Student: The target is a nuclear transport factor 2 family protein from Fodinicola feengrottensis.

Target sequence: MRGFEAFWSRPDATLVAPILTDDVVGHWAGTAEPVRGKVDYVGCIAALLEALPDVRLTVAESASSGDFSFVRWIMQATGRRGPFEISGIDRIHTVEGLVDENHVIVDTRPHSTTAPASPSPGRNNVELATPTHRWGAKLS

Starting minibinder: GEEELKKALEEVIKGDGSPGLKEAAKAFAEVLREMLKKRLGKVIRDILQPAVSKLSEKSQERVKLAIIKQLDKSDRNKFDVIFNIALIN

This is the structural model for those sequences.
Amino acid sequence: MRGFEAFWSRPDATLVAPILTDDVVGHWAGTAEPVRGKVDYVGCIAALLEALPDVRLTVAESASSGDFSFVRWIMQATGRRGPFEISGIDRIHTVEGLVDENHVIVDTRPHSTTAPASPSPGRNNVELATPTHRWGAKLS
Amino acid sequence: GEEELKKALEEVIKGDGSPGLKEAAKAFAEVLREMLKKRLGKVIRDILQPAVSKLSEKSQERVKLAIIKQLDKSDRNKFDVIFNIALIN
Repeated sequence: MRGFEAFWSRPDATLVAPILTDDVVGHWAGTAEPVRGKVDYVGCIAALLEALPDVRLTVAESASSGDFSFVRWIMQATGRRGPFEISGIDRIHTVEGLVDENHVIVDTRPHSTTAPASPSPGRNNVELATPTHRWGAKLS
Repeated sequence: GEEELKKALEEVIKGDGSPGLKEAAKAFAEVLREMLKKRLGKVIRDILQPAVSKLSEKSQERVKLAIIKQLDKSDRNKFDVIFNIALIN
């Protein structure tokens, strides 16, 4: 968790390869098939950082269970239409301290939307703005 | 180069909804393959975002899938990722 937060506060693609296994698998949000292998995984991170040079992720919550870590993050970046913020979750698996698998889940509209979306009850499969306090009250 | 890739993408967009889409996507994929080795962020920011952000959601999906079908397996995953990044904002 500290490593995740430290990396994403000042991202640098050259720092990624040493923390991955050679056969790492990355399940990126909105893609049909995973990215396989260290070279292509690092390449995707590098592409993200080049496209969004000011991107930062901050950790909102995290939890660990054995070799799994779950990190809820908030991404802040500036795109073509100005600053934006989205949230998501990384489910990270490690082997001997190295990441061998990561699943990325993004809390946003389907990728085919042409603009950053405000939450809309009739347009989304998942509603972000619904205040369901049963879980929130127990966790606060 | 970059200008050649931009012109090829314009042809894919023009070909959407017509029989020419497949050939335009093939030409774009051939030029893209060279640039996937180099500077993906620049392709995202300078070429993909300006052109595809204007399209309807259906057109974006058709354009993406047409190009993906022309790429080698390893390049398909990378292109899928960078296309999705281009649509973030």

Tutor: All structures and outcomes here are computed, so "stronger" and "weaker" reflect predictions about the interface rather than measured affinities.

Student: What does Leu55Phe + Glu57Met do to the starting binder?

Tutor: Predicted binding is about the same, so the starting design remains the incumbent, our best so far. Neither loop position 55 nor position 57 in helix 4 keeps a steady target contact, before or after. The binder shifts, with its Asn77 gaining a hydrogen bond to the backbone of target Glu33 and its Asn89 settling against target Arg80, to no net benefit.

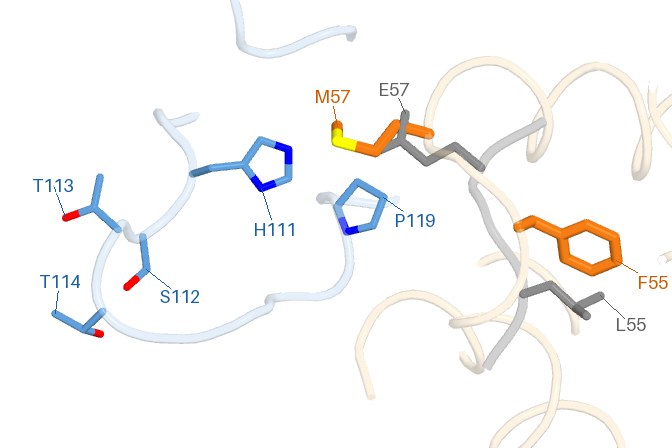
Leu55Phe + Glu57Met with target His111 to Thr114 and Pro119; in the close-ups, old side chains are gray, new ones orange and target residues blue. In every panel, a dashed line is a polar contact in that particular model; the discussion ignores those that don't recur across predictions.

Student: How does Ile44Glu fare?

Tutor: It weakens predicted binding. Binder Ile44, in helix 3, rests against target Ala51, while the glutamate candidate has no reliable placement on the target. A charged carboxylate is probably a poor partner for alanine's methyl group, which cannot replace the water it would shed.

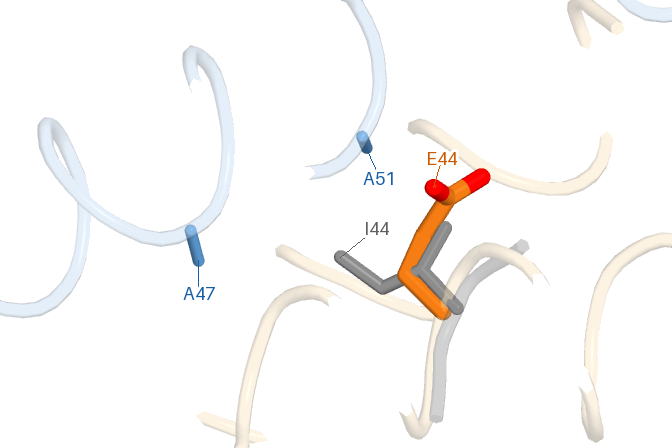
Ile44Glu overlaid on the incumbent's pose, with target Ala47 and Ala51.

Student: What about Leu55Ile + Glu57Asp?

Tutor: Predicted binding hardly changes, and the incumbent stays. Binder position 55 still has no steady partner, and Asp57 only grazes target Arg134 and Ala137. In a shifted pose, binder Glu61 forms a salt bridge with target Arg134, so an added charge pair need not mean an advantage.

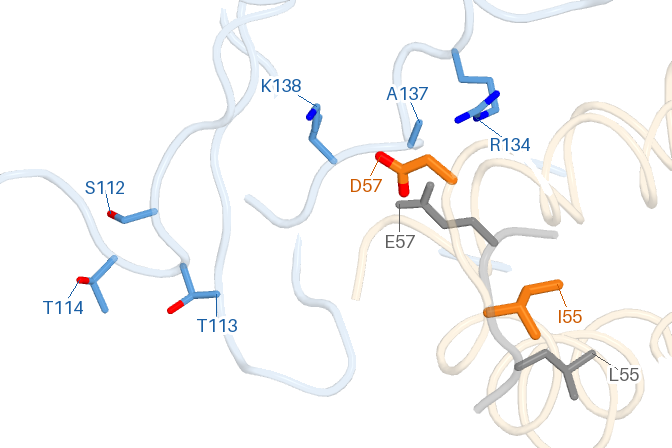
Leu55Ile + Glu57Asp with target Ser112 to Thr114, Arg134, Ala137 and Lys138.

Student: And Gln60Asp?

Tutor: Predicted binding is far weaker. Binder Gln60, in helix 4, has no lasting target contact, and the candidate cannot be placed with confidence, so contacts don't explain this. Aspartate is less suited to helices than glutamine and might unsettle the binder's own fold.

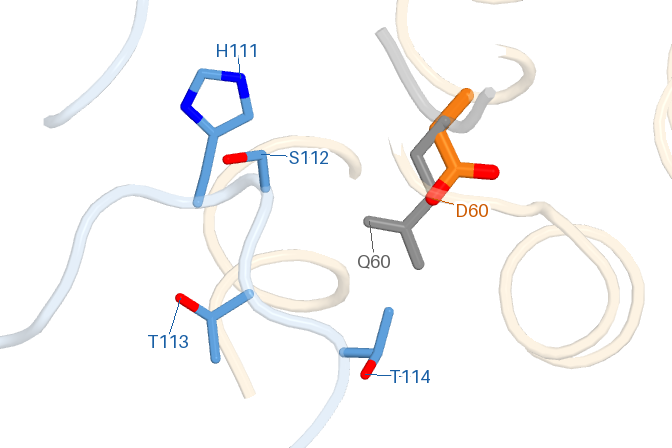
Gln60Asp overlaid on the incumbent's pose, with target His111 to Thr114.

Student: What happens with Asp80Gly?

Tutor: The candidate is predicted to bind more weakly. Binder Asp80, in helix 5, lies against Thr31 in a target loop; with glycine, the bound arrangement is uncertain. Removing the side chain takes away packing surface and makes the backbone more flexible, and either could contribute.

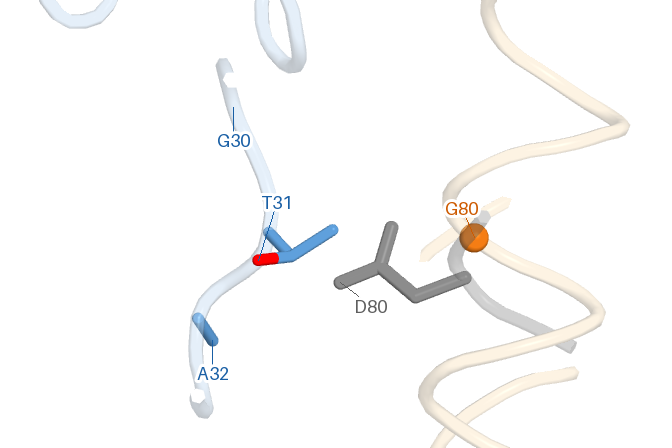
Asp80Gly with target Gly30, Thr31 and Ala32.

Student: How about Lys64Glu?

Tutor: Predicted binding comes out weaker. Binder Lys64, in helix 4, only brushes target Gly30, and no dependable pose emerges for the candidate. So light a contact explains little, though reversing the charge might disturb electrostatics within the binder or near the target.

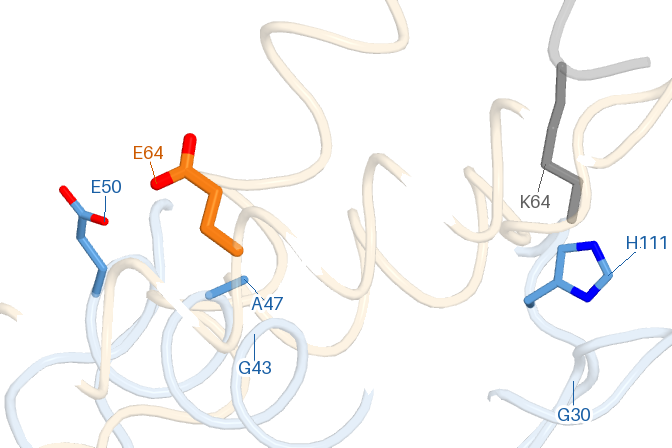
Lys64Glu overlaid on the incumbent's pose, with target Gly30, Gly43, Ala47, Glu50 and His111.

Student: What does Asn89Val do?

Tutor: It gives weaker predicted binding. Asn89, at the binder's C-terminus, nestles against target Gly79, Arg81 and Phe84. It shares a backbone-to-backbone hydrogen bond with target Arg80 and also bonds to the backbone of target Arg81 and Gly82. The candidate's placement is unresolved, but valine's side chain cannot hydrogen-bond, which suggests that the amide helps hold this target loop.

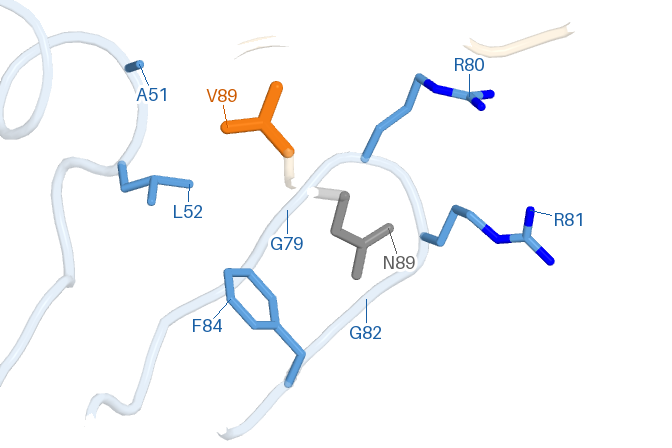
Asn89Val overlaid on the incumbent's pose, with target Gly79 to Gly82 and Phe84.

Student: And Gly41Ala + Asn89Phe?

Tutor: Predicted binding is much weaker, with no trustworthy pose. In the incumbent, the backbone of Gly41, in helix 3, hydrogen-bonds to target Glu50. Alanine might crowd that approach, while phenylalanine replaces the polar amide of binder Asn89 with a bulky ring. Their separate effects are unknown.

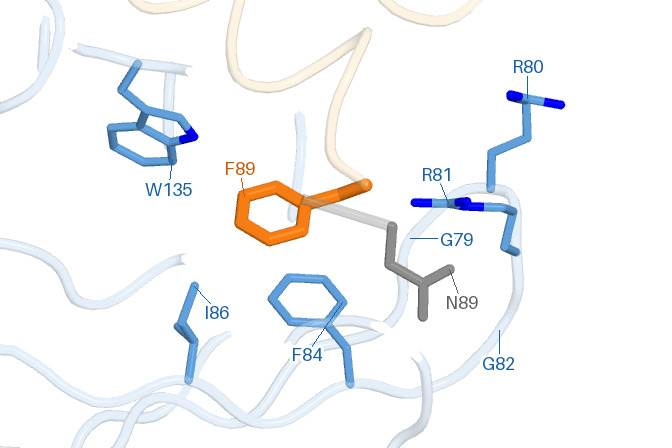
Asn89Phe with target Gly79 to Gly82, Phe84, Ile86 and Trp135.

Student: What comes of Leu55Ala + Ile82Val?

Tutor: The pair weakens predicted binding. Binder Leu55 has no steady target partner, and Ile82, in helix 5, just skims target Ala47. The candidate's contacts cannot be read reliably. Both mutations trim hydrophobic side chains and might loosen the binder's packing, but neither can be singled out.

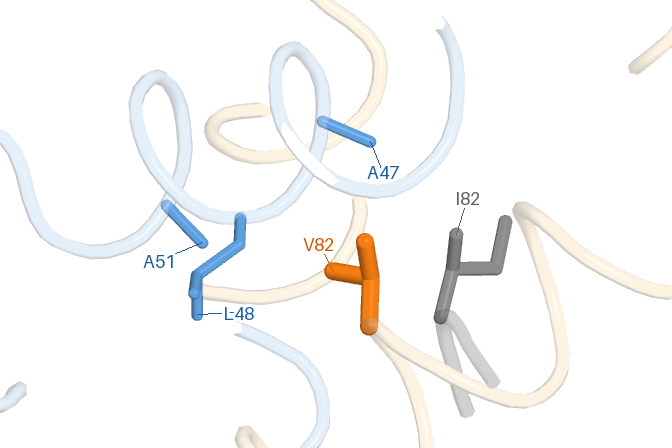
Ile82Val with target Ala47, Leu48 and Ala51.

Student: How does Ile85Phe fare?

Tutor: Binding is predicted to be far weaker. Binder Ile85, in helix 5, sits against Leu48 on a target helix, and the phenylalanine candidate finds no convincing fit. Both side chains are hydrophobic, so size or shape is the likely problem: a rigid ring may need more room than this spot offers.

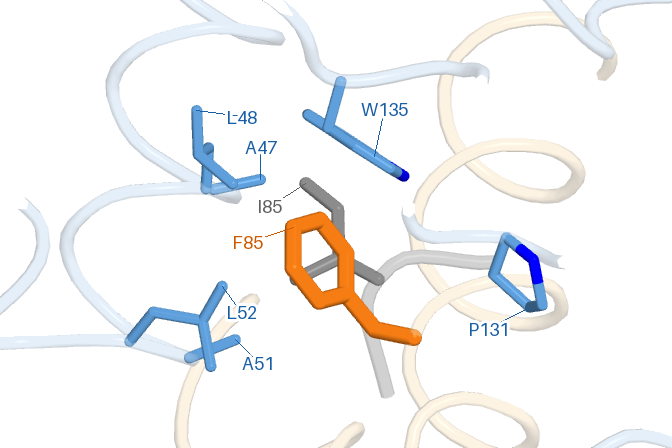
Ile85Phe with target Ala47, Leu48, Ala51 and Leu52.

Student: What about Val81Thr + Asn84Thr?

Tutor: Predicted binding becomes much weaker. In the incumbent's helix 5, Val81 contacts target Trp28 and Cys44, and Asn84 hydrogen-bonds to the backbone of target Gly30. The candidate's pose is uncertain. Threonine would bring a hydroxyl into a nonpolar contact at 81 and shorten the polar reach at 84; either or both could be responsible.

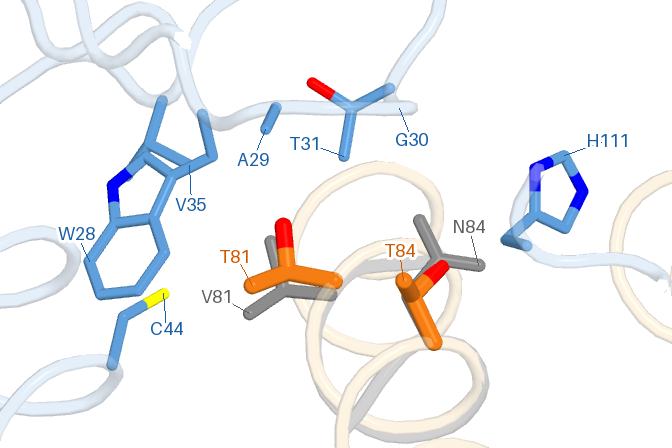
Val81Thr + Asn84Thr overlaid on the incumbent's pose, with target Trp28 to Thr31, Val35 and Cys44.

Student: And Lys42Leu?

Tutor: Predicted binding is stronger, and this candidate becomes the incumbent. Neither lysine nor leucine at this helix 3 position touches the target steadily. The pose shifts, however, and binder Asn89 gains a backbone hydrogen bond to target Arg81. The benefit appears indirect, perhaps arising from how the helix settles without the charge.

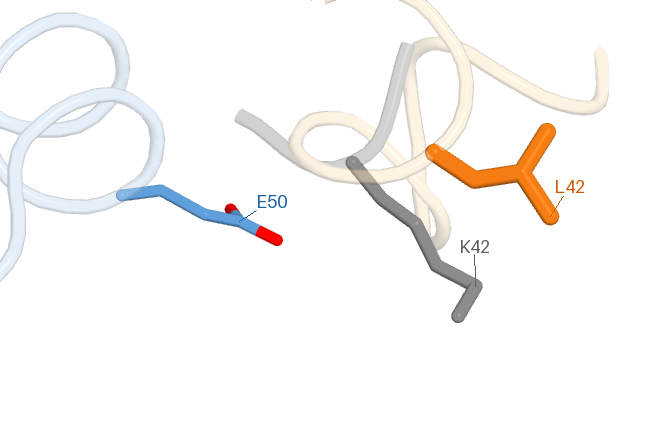
Lys42Leu with target Glu50.

Student: What does Lys58Gln + Asn84Ser do on that background?

Tutor: It makes predicted binding far weaker. Binder Lys58, in helix 4, has no persistent target contact, and in this incumbent Asn84 only lightly meets target Ala29, Gly30 and Thr31. With no reliable pose for the candidate, contacts leave the loss unexplained. Both candidates replacing Asn84 fare badly, hinting that it matters, but each carries another mutation.

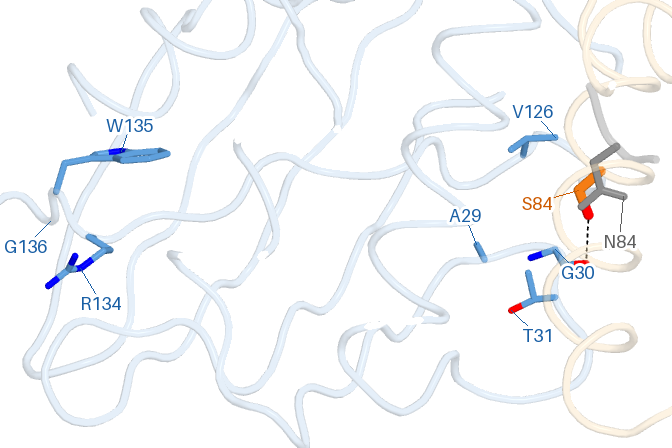
Asn84Ser with target Ala29 to Thr31, Val126 and Arg134 to Gly136.

Student: How about Leu40Ile + Ile85Val?

Tutor: Predicted binding is far stronger, so both mutations join Leu42 in the incumbent. Binder Leu40, in a loop, lies against target Ala47 and Glu50, whereas Ile40 merely grazes that glutamate. Binder Ile85 contacts target Leu48, Ala51 and Leu52, and Val85 keeps Ala51 and Leu52.

The pose also shifts. Binder Gly41 regains the starting design's backbone hydrogen bond to target Glu50. Binder Leu42 bonds backbone to backbone with that same glutamate and leans on target Pro53, while binder Ile44 leaves target Ala51. The smaller valine may let the helices seat differently, consistent with phenylalanine's poor showing, but the credit belongs to the pair.

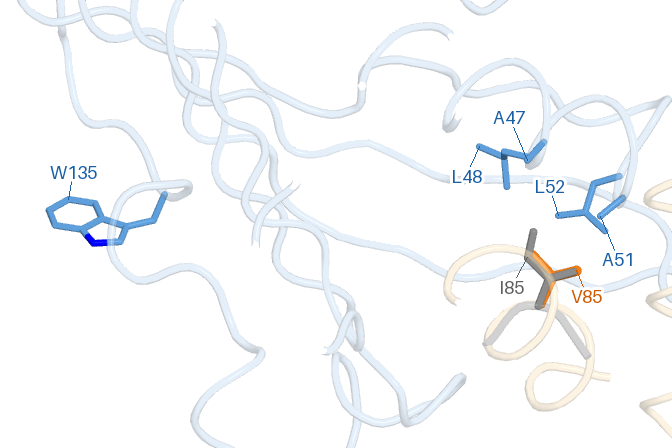
Ile85Val with target Ala47, Leu48, Ala51, Leu52 and Trp135.

Student: What happens with Ile40Gln?

Tutor: It strengthens predicted binding and is carried into the incumbent. Like isoleucine, glutamine only brushes target Glu50, so its own contact doesn't explain the gain. Elsewhere, binder Lys73 gains a hydrogen bond to the backbone of target Arg36 and a salt bridge with target Asp40. Binder Gln49 loses its hydrogen bond to target Arg80, and binder Asn89 its packing with target Gly79. A polar side chain may simply suit this lightly engaged loop position.

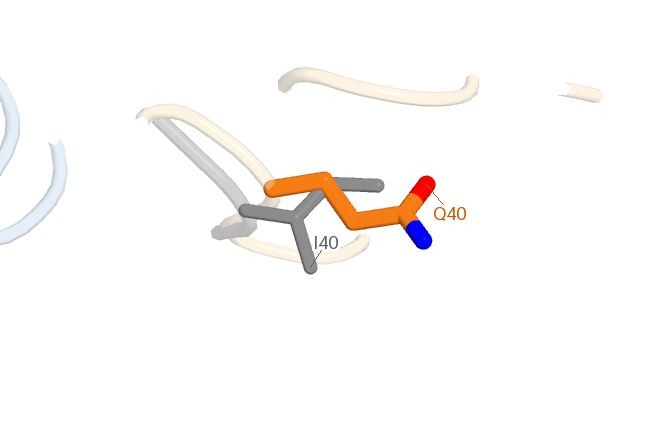
Ile40Gln with the previous binder overlaid on the new pose and no target residue close enough to be drawn.

Student: And Asp80Glu + Asn89Leu?

Tutor: Predicted binding is weaker, so neither is kept. Binder Glu80 still meets target Thr31 but lacks aspartate's hydrogen bond to the backbone of target Ala32. Binder Leu89 rests against target Gly79 and Phe84, without asparagine's hydrogen bonds to target Arg80, Arg81 and Gly82.

As the pose moves, binder Gln49 trades packing against target Arg81 for a hydrogen bond to target Arg80. Binder Ser74 bonds to target Asp40 and binder Val81 reaches target Ala47, but binder Ile88 loses target Phe84. The missing bonds to the target's backbone plausibly outweigh the gains, in keeping with the earlier single mutations at 80 and 89.

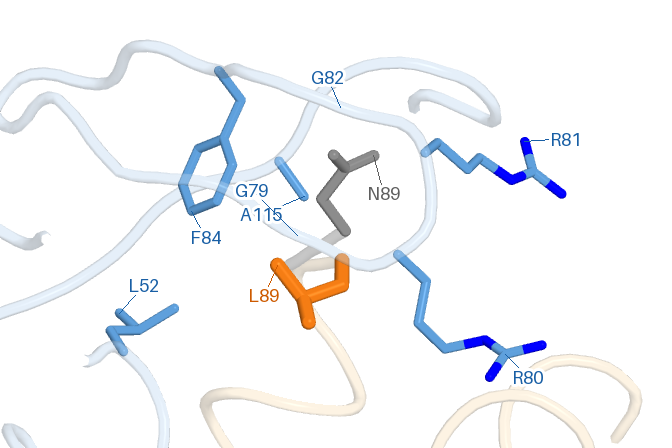
Asn89Leu with target Leu52, Gly79 to Gly82 and Phe84.

Student: What does Arg39Asn do?

Tutor: It leaves predicted binding essentially level, and the incumbent stands. Either side chain at this binder loop position lies against target Glu50, suggesting that a positive charge is not essential there despite the acidic neighbor.

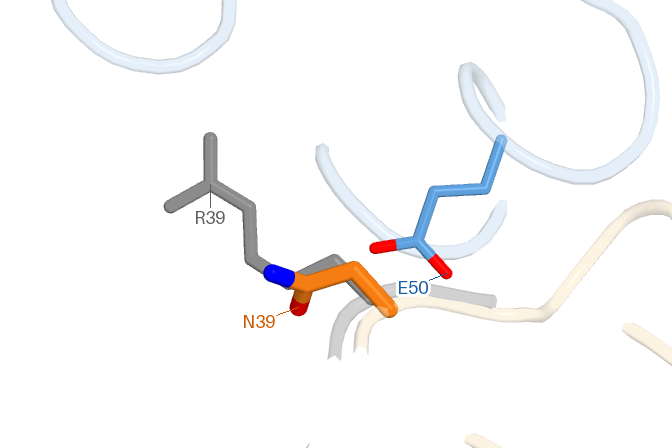
Arg39Asn with target Glu50.

Student: How does Ile68Met + Ile88Tyr fare?

Tutor: There is no appreciable change in predicted binding, so the incumbent is retained. In helix 4, binder Ile68 skims target Ala32, while methionine packs against target Ala32 and Glu33. In helix 5, binder Tyr88 keeps isoleucine's contacts with target Phe84 and Ile86 and adds target Met75 and Thr108. Binder Ser74 gains a hydrogen bond to target Asp40, and binder Arg76 and Asn77 make new contacts with target Glu33. The cost of ordering or burying the new side chains may offset the broader interface.

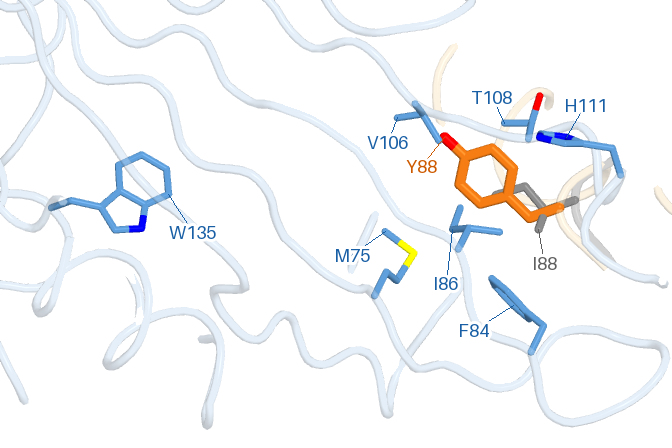
Ile88Tyr with target Met75, Phe84, Ile86 and Thr108.

Student: Which design is best overall?

Tutor: The incumbent carrying Leu40Gln + Lys42Leu + Ile85Val relative to the start. Its predicted binding is far stronger than the starting binder's, and its interface is modelled with confidence.

Final sequence: GEEELKKALEEVIKGDGSPGLKEAAKAFAEVLREMLKKRQGLVIRDILQPAVSKLSEKSQERVKLAIIKQLDKSDRNKFDVIFNVALIN

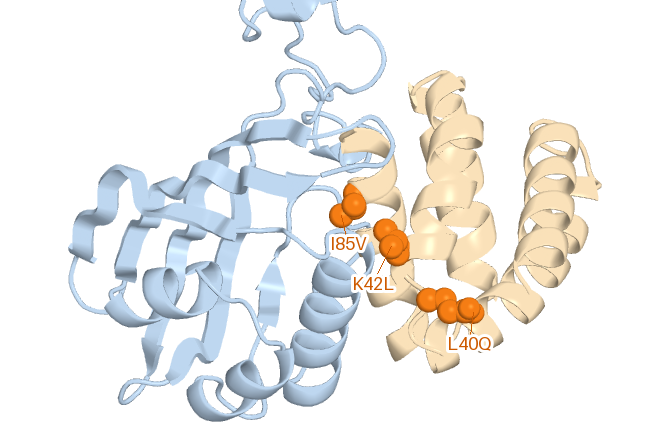
The whole final complex, with the target pale blue, the binder pale orange and the side chains changed by Leu40Gln + Lys42Leu + Ile85Val as orange spheres.

Student: What does this target want from a binder?

Tutor: The predictions favor a compact, aliphatic face on helix 5. Binder Val81 meets target Trp28, Cys44 and Leu48; Ile82 meets target Ala47; Val85 meets target Ala51 and Leu52; and Ile88 meets target Phe84 and Ile86. An aromatic ring appears tolerated at binder position 88 but is strongly disfavored at 85.

Around that face, they favor short polar side chains that can bond to the backbone of target loops: binder Asp80 with target Ala32, Asn84 with target Gly30, and Asn89, partly through its own backbone, with target Arg80 to Gly82. Binder Lys64 also bonds to target Gly30. Binder Lys73 and Arg76 form salt bridges with target Asp40 and Glu33, respectively, although no mutation tests them.

Helix 3 supplies another contact surface. Binder Gly41 bonds to target Glu50, Leu42 covers target Pro53, and binder Arg45, Asp46, Gln49 and Pro50 gather around target Arg80. Just before this helix, glutamine is preferred to isoleucine at 40.

The predictions argue against hydrophobic replacements for binder Asn89, glycine at 80, and the acidic mutations tried at 44, 60 and 64. They also favor judging the whole fit, since extra contacts can bring no gain, and residues that scarcely meet the target can move predicted binding in either direction.